# Tuning a minibinder against an antibiotic biosynthesis monooxygenase

The target is an antibiotic biosynthesis monooxygenase from Bacteroidota, or possibly one domain of it: MIVRIVKMKFKEEHSSRFIEIYKTVKPFILKCKGCIAVNLLIDVNDSRVMSTISEWETENDLNQYRDSELFGITWSEVKQLFEDKPQANSYNKLESSL

The starting binder has 76 residues: QLKSLSRREKMKIAFEFYKAKQNNKNETLKKKAKKLAEEFFDAYQEDKEQPSEETKKELQELAEKLLAILPLLQAQ

Backbone model:
Amino acid sequence: MIVRIVKMKFKEEHSSRFIEIYKTVKPFILKCKGCIAVNLLIDVNDSRVMSTISEWETENDLNQYRDSELFGITWSEVKQLFEDKPQANSYNKLESSL
Amino acid sequence: QLKSLSRREKMKIAFEFYKAKQNNKNETLKKKAKKLAEEFFDAYQEDKEQPSEETKKELQELAEKLLAILPLLQAQ
Repeated sequence: MIVRIVKMKFKEEHSSRFIEIYKTVKPFILKCKGCIAVNLLIDVNDSRVMSTISEWETENDLNQYRDSELFGITWSEVKQLFEDKPQANSYNKLESSL
Repeated sequence: QLKSLSRREKMKIAFEFYKAKQNNKNETLKKKAKKLAEEFFDAYQEDKEQPSEETKKELQELAEKLLAILPLLQAQ
């Protein structure tokens, strides 16, 4: 099981725009092969800072999503909303194997 | 349509279609649009995972339906 965390910081005027895009795409991300969960988190101290947490059965499933037309179109919509370059990391979920 | 659309162009249409559905206030139309968008995405996944002339044709036909209905969603 793979967990991917993407931390983003938005320009102040664009935070609501990202949330709208997220709501639009979440149902379709959840239909991608191997997608288990997708959640959006907002920093308690700075509402311009958000993280998506997604869970995938395999790293290949995550990579297939990231190479998909769905991802490409989503990225083209969101990339100009960022104040800073997003930080993304992928993890093996050790708890599920314990 | 006379022109075959790429898979990316079809997904762009579906993205705009779902966005327009989310903003529409007609609950009956929203429900129908949601069903059609889900049919599109199922066909998209099939064409992506097991591409053939049949899956490409089915996805094209669904994309054309979405495109035809899109103005109705945007007007309301």

The site lies mainly on helical parts of the target. It offers a hydrophobic patch (Phe28, Leu70, Ile73), bordered by Thr24, Pro27 and the charged Lys31 and Glu69. The binder meets it with helices 1 and 2.

All structures and outcomes here are computed, not measured. Each variant makes one mutation in the current lead, initially the starting binder, and is compared with it.

## The binder's helices and the target's Phe28

The binder's Ala37, on helix 2, only grazes the target's Phe28. What does A37T do?

Result: The variant ranks far lower, and no reliable binding pose emerges. Threonine's branched, polar side chain may fit poorly here, and it is less suited to a helix than alanine.

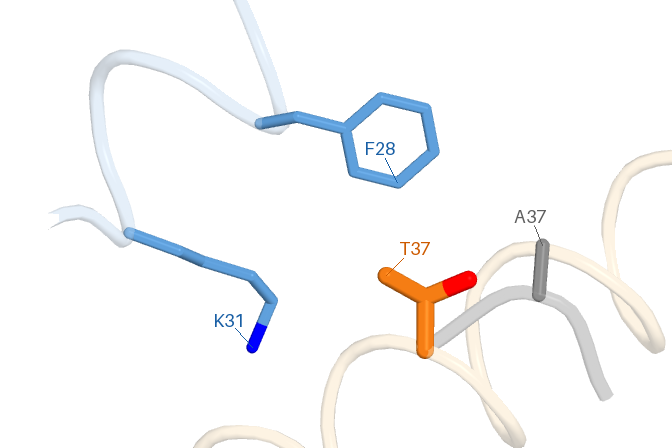
A37T laid onto the earlier design's pose near target Phe28 and Lys31, with the old side chain gray, the new one orange and target residues blue. Each close-up shows one of several predicted models, with close polar atoms joined by dashes; the description keeps to bonds found in a majority of the models.

Next along helix 2, Glu38 rests against the target's Lys31. How does E38K fare?

Result: Predicted affinity falls sharply, and the binder's placement becomes uncertain. Reversing the charge puts lysine beside lysine, so repulsion is a likely cause.

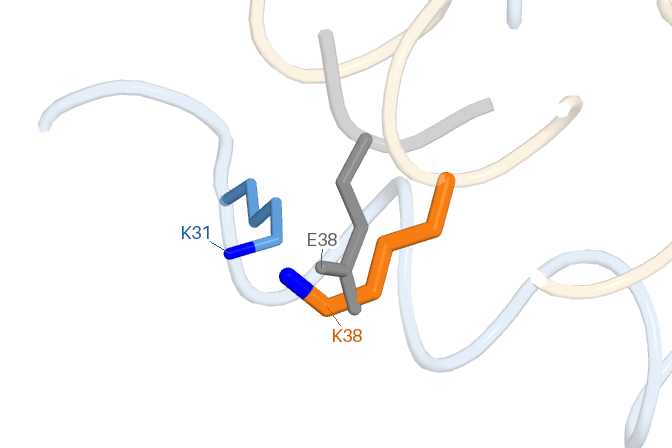
E38K beside target Lys31.

On helix 1, the binder's Arg8 lies against the target's Ile73. What follows from R8Y?

Result: The variant is predicted to bind worse. Tyrosine keeps the Ile73 contact and also reaches target Glu69, so the contacts alone do not explain the loss. Arginine's positive charge may better suit the acidic neighborhood.

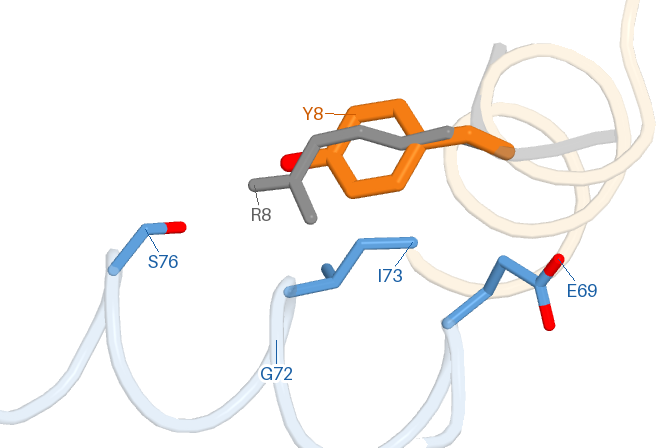
R8Y with target Glu69, Gly72, Ile73 and Ser76.

Tyr18, also on binder helix 1, covers the target's Thr24, Pro27 and Phe28. How does Y18W compare?

Result: This mutation is expected to hurt. Tryptophan still touches Thr24 and Phe28 but loses Pro27, suggesting that the larger ring system matches this surface less well.

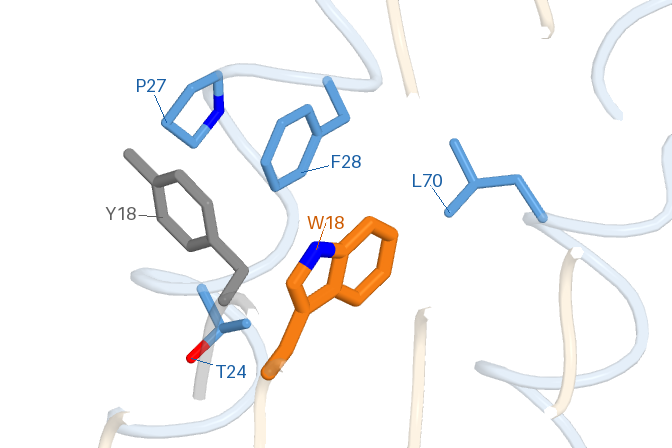
Y18W with target Thr24, Pro27, Phe28 and Leu70.

The binder's Phe15, on helix 1, contacts the target's Thr24, Val25, Ile73 and Glu77. What is the effect of F15L?

Result: Predicted affinity rises, and this variant becomes the current lead. Leucine sits against target Phe28, Leu70 and Ile73, so the smaller side chain probably nestles better into the hydrophobic patch. Binder Glu16 no longer lies near the like-charged target Glu77, which may help too. The gain comes despite losing binder Lys12's salt bridge to Glu77 and binder Tyr44's hydrogen bond to the backbone of target Glu69.

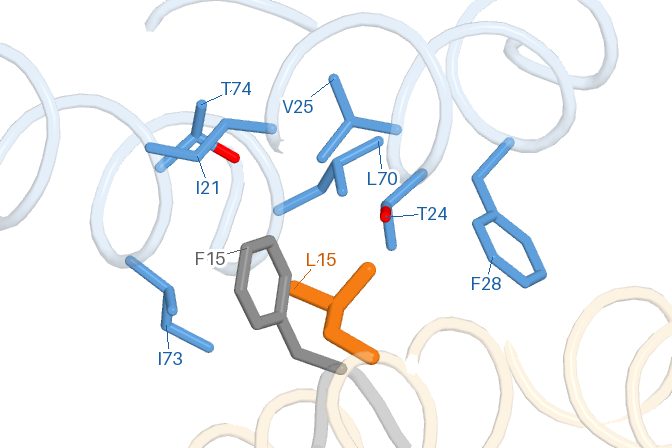
F15L among target Thr24, Val25, Phe28, Leu70 and Ile73.

## Between the target's Lys31 and Glu69

Asp42, on binder helix 2, forms a salt bridge with the target's Lys31. What happens with D42Y?

Result: The variant is predicted to bind much worse, with no dependable pose. A neutral, bulky ring cannot replace the charge pairing, which suggests that Lys31 favors an acidic partner.

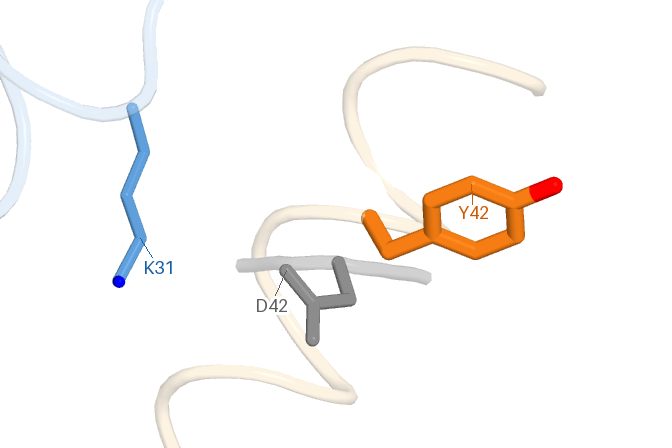
D42Y beside target Lys31.

The binder's Met11, on helix 1, lies on the target's Leu70 and Ile73. Where does M11R rank?

Result: It ranks far below the current lead, and the complex cannot be modelled with confidence. Arginine is long and flexible like methionine, but burying its charge against hydrophobic residues is probably costly.

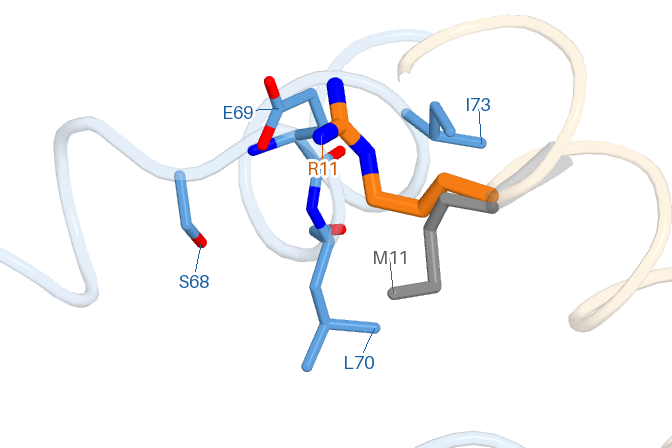
M11R laid onto the earlier design's pose, with target Ser68, Glu69, Leu70 and Ile73.

Tyr44, on binder helix 2, both leans on the target's Glu69 and hydrogen-bonds to it. What comes of Y44S?

Result: Predicted affinity drops steeply, leaving no trustworthy pose. Serine keeps a hydroxyl group, but it is probably too short to reach Glu69 and has no ring to lay against it.

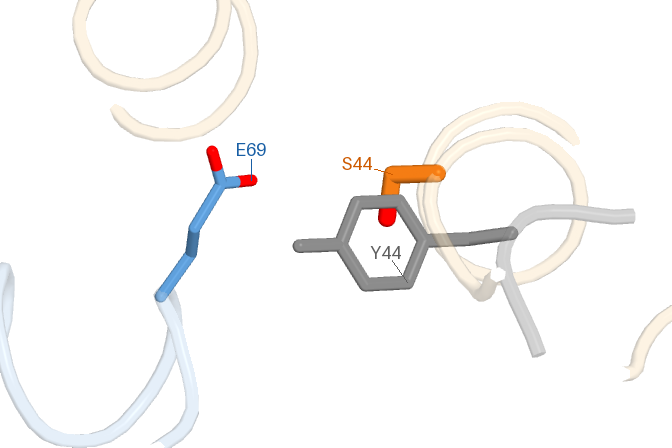
Y44S near target Glu69.

Back on helix 1, the binder's Tyr18 still spans the target's Thr24, Pro27 and Phe28. What does Y18L do?

Result: The variant ranks lower. Leucine touches only Phe28. Elsewhere, binder Met11 and Ala14 gain contact with target Phe28, and binder Arg8 with target Glu69, but these apparently do not compensate. Both replacements of Tyr18 lose Pro27, so tyrosine's shape seems the best match of the three.

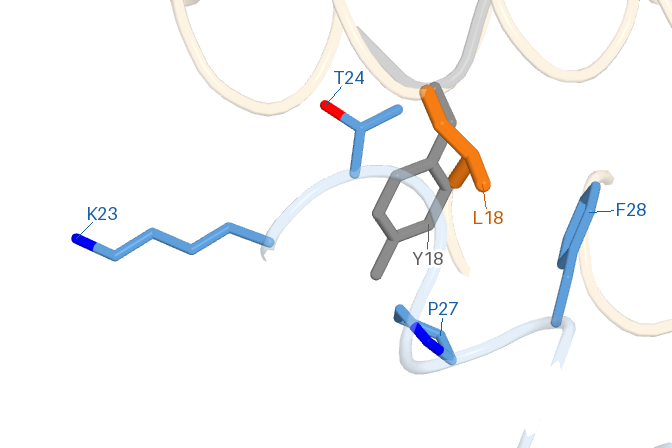
Y18L with target Lys23, Thr24, Pro27 and Phe28.

How does Y44N fare, replacing the binder tyrosine that rests on and hydrogen-bonds to the target's Glu69?

Result: It is expected to hurt badly, and no convincing pose is found. Asparagine can donate hydrogen bonds but, like serine, probably lacks the necessary reach and packing surface.

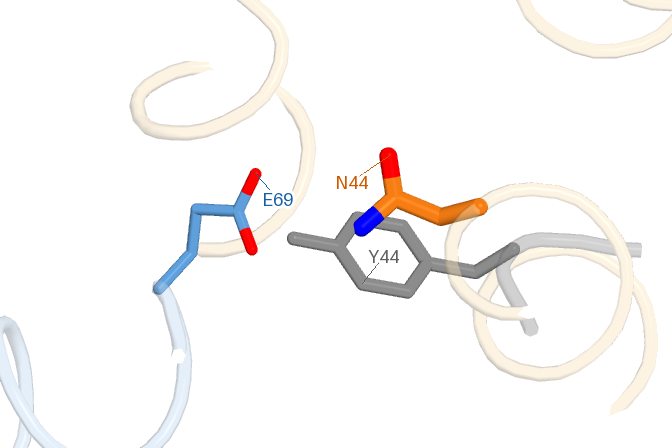
Y44N near target Glu69.

Arg7, on binder helix 1, makes a salt bridge with the target's Glu69. What is the effect of R7K?

Result: Predicted affinity is essentially unchanged, and the current lead stays. Lysine touches Glu69 without the salt bridge, while binder Tyr44 and Lys48 gain hydrogen bonds to the backbones of target Glu69 and Gln64, respectively. These changes may offset one another.

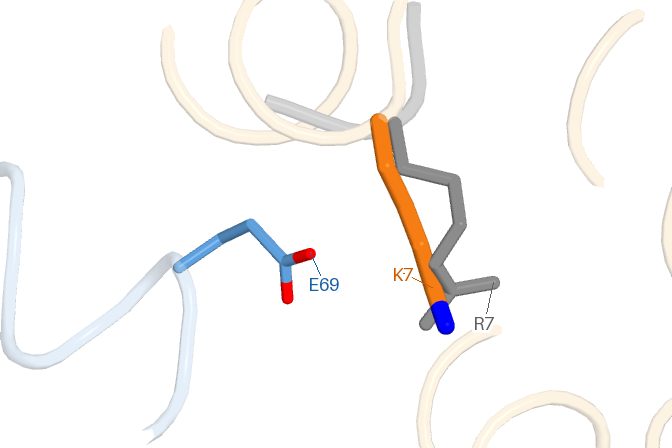
R7K beside target Glu69.

Y44I puts a hydrophobic side chain in place of the binder tyrosine that bonds to and lies on the target's Glu69. How does it compare?

Result: The variant ranks much lower. Isoleucine makes no lasting contact with the target, and binder Glu16 again sits near the like-charged target Glu77. Taken with serine and asparagine, this suggests that the position needs tyrosine's combination of length, ring and hydroxyl.

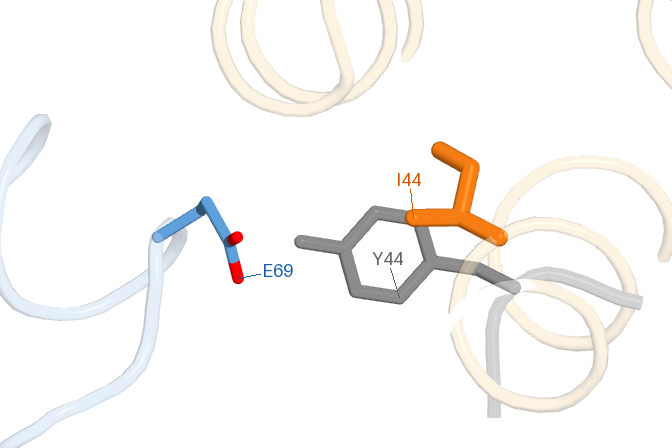
Y44I near target Glu69.

The binder's Phe41, on helix 2, sits against the target's Phe28, Lys31 and Leu70. What follows from F41Q?

Result: The variant is predicted to bind far worse, and its position on the target is unresolved. Polar glutamine is probably a poor substitute for an aromatic ring on the hydrophobic patch.

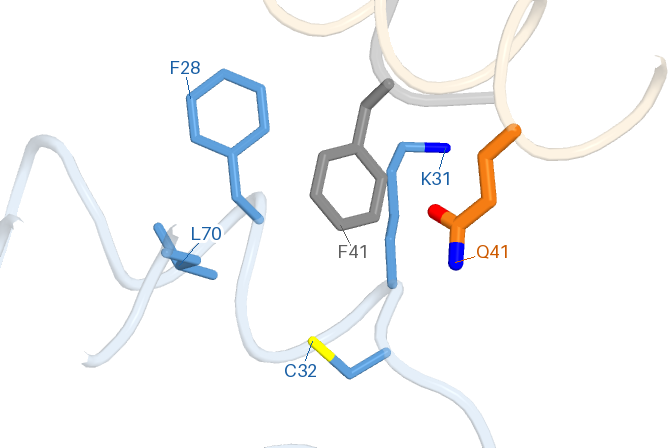
F41Q laid onto the earlier design's pose, with target Phe28, Lys31, Cys32 and Leu70.

## The edges and center of the site

Late in helix 2, the binder's Lys48 only brushes the target's Gln64 and Ser68. What does K48R do?

Result: Predicted affinity rises markedly, and the variant takes over as the current lead, keeping F15L. Arginine hydrogen-bonds to the backbone of target Gln64, rests on Ser68 and forms a salt bridge with Glu69. Its broad guanidinium group likely engages this polar edge more fully than lysine's amine can. Binder Tyr44 also regains its bond to the Glu69 backbone, although binder Glu38 loses contact with target Lys31.

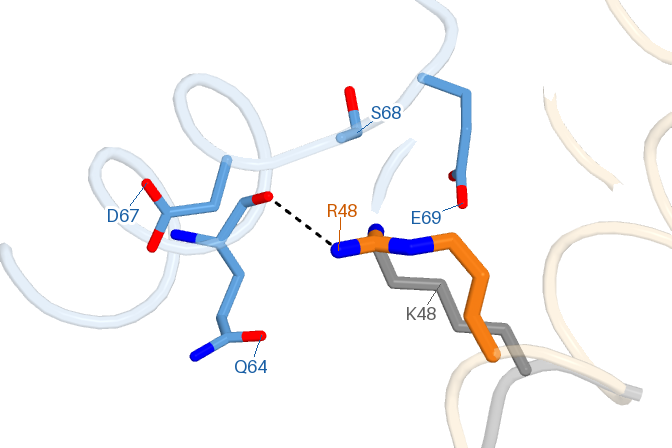
K48R with target Gln64, Asp67, Ser68 and Glu69.

Ser52, in a binder loop, has no persistent contact with the target. Where does S52T rank?

Result: It ranks about level with the current lead and is not kept. Threonine also stays clear of the target, which probably explains the tolerance. Binder Phe41 gains a contact with target Cys32, with no evident benefit.

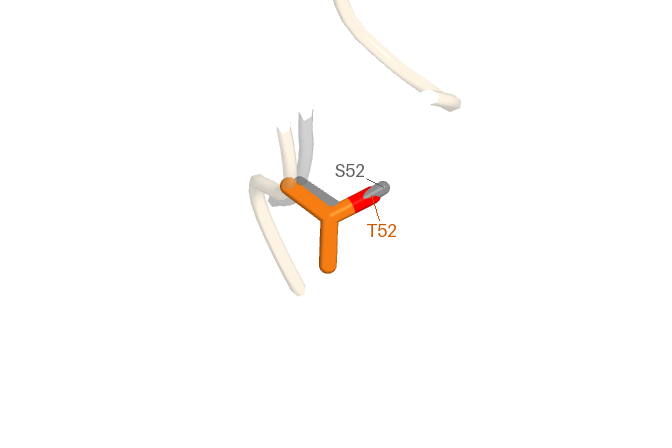
S52T, with no target residue close enough to be drawn.

Gln22, on binder helix 1, also lacks a stable contact with the target. What happens with Q22L?

Result: The variant is predicted to bind better and becomes the current lead, adding to F15L+K48R. Leucine lies against target Lys23 and Thr24, probably extending the interface over their nonpolar portions. Binder Met11 and Ala37 also gain contact with target Phe28, and binder Glu38 returns to target Lys31.

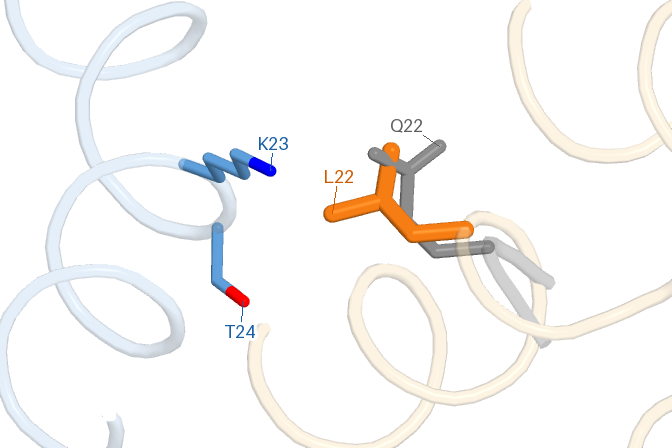
Q22L beside target Lys23 and Thr24.

The binder's Phe41 now touches the target's Phe28, Lys31, Cys32 and Leu70. How does F41R fare?

Result: Predicted affinity falls a long way. The binder adopts a different pose, with the arginine against target Gly72 and Ile73. As with glutamine, a polar group seems unable to replace the ring, and a positive charge beside Lys31 may add to the cost.

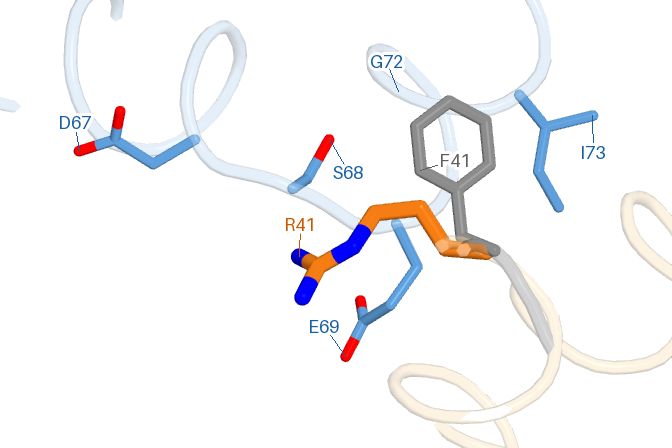
F41R with the old binder laid onto the new pose, near target Asp67, Ser68, Glu69, Gly72 and Ile73.

## What this target wants from a binder

The best design overall is F15L+Q22L+K48R, which ranks far above the starting binder and has a confidently predicted interface.

Its sequence is: QLKSLSRREKMKIALEFYKAKLNNKNETLKKKAKKLAEEFFDAYQEDREQPSEETKKELQELAEKLLAILPLLQAQ

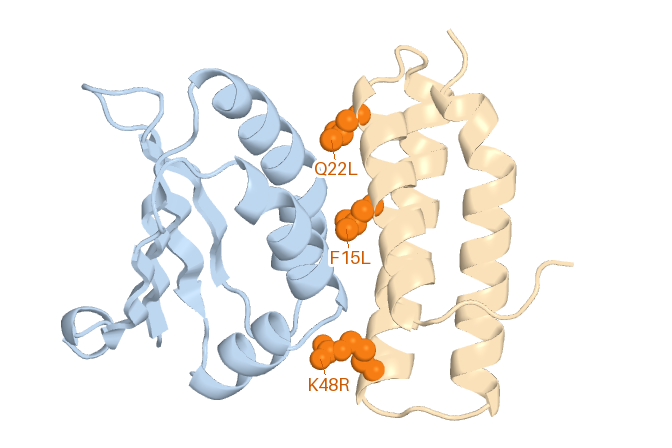
The final complex, with the target pale blue, the binder pale orange and the side chains changed by F15L+Q22L+K48R as orange spheres.

The predictions favor hydrophobic side chains over the target's Phe28, Leu70 and Ile73, supplied by binder Met11, Leu15 and Phe41, with a small Ala37 alongside. Shape matters as well: leucine is preferred to phenylalanine at binder position 15, while tyrosine is preferred to both tryptophan and leucine at 18. Binder Leu22 extends the packing to target Lys23 and Thr24.

Around this center, the predictions favor complementary charges and hydrogen bonds. Binder Glu38 and Asp42 suit target Lys31. Target Glu69 is best served by binder Tyr44 and Arg48, with arginine or lysine at binder position 7 and arginine rather than tyrosine at 8.

The changes predicted to cost most, and so the ones to avoid, are polar or charged groups on the hydrophobic patch, threonine at binder position 37, loss of either acid facing target Lys31, and shorter side chains in place of binder Tyr44.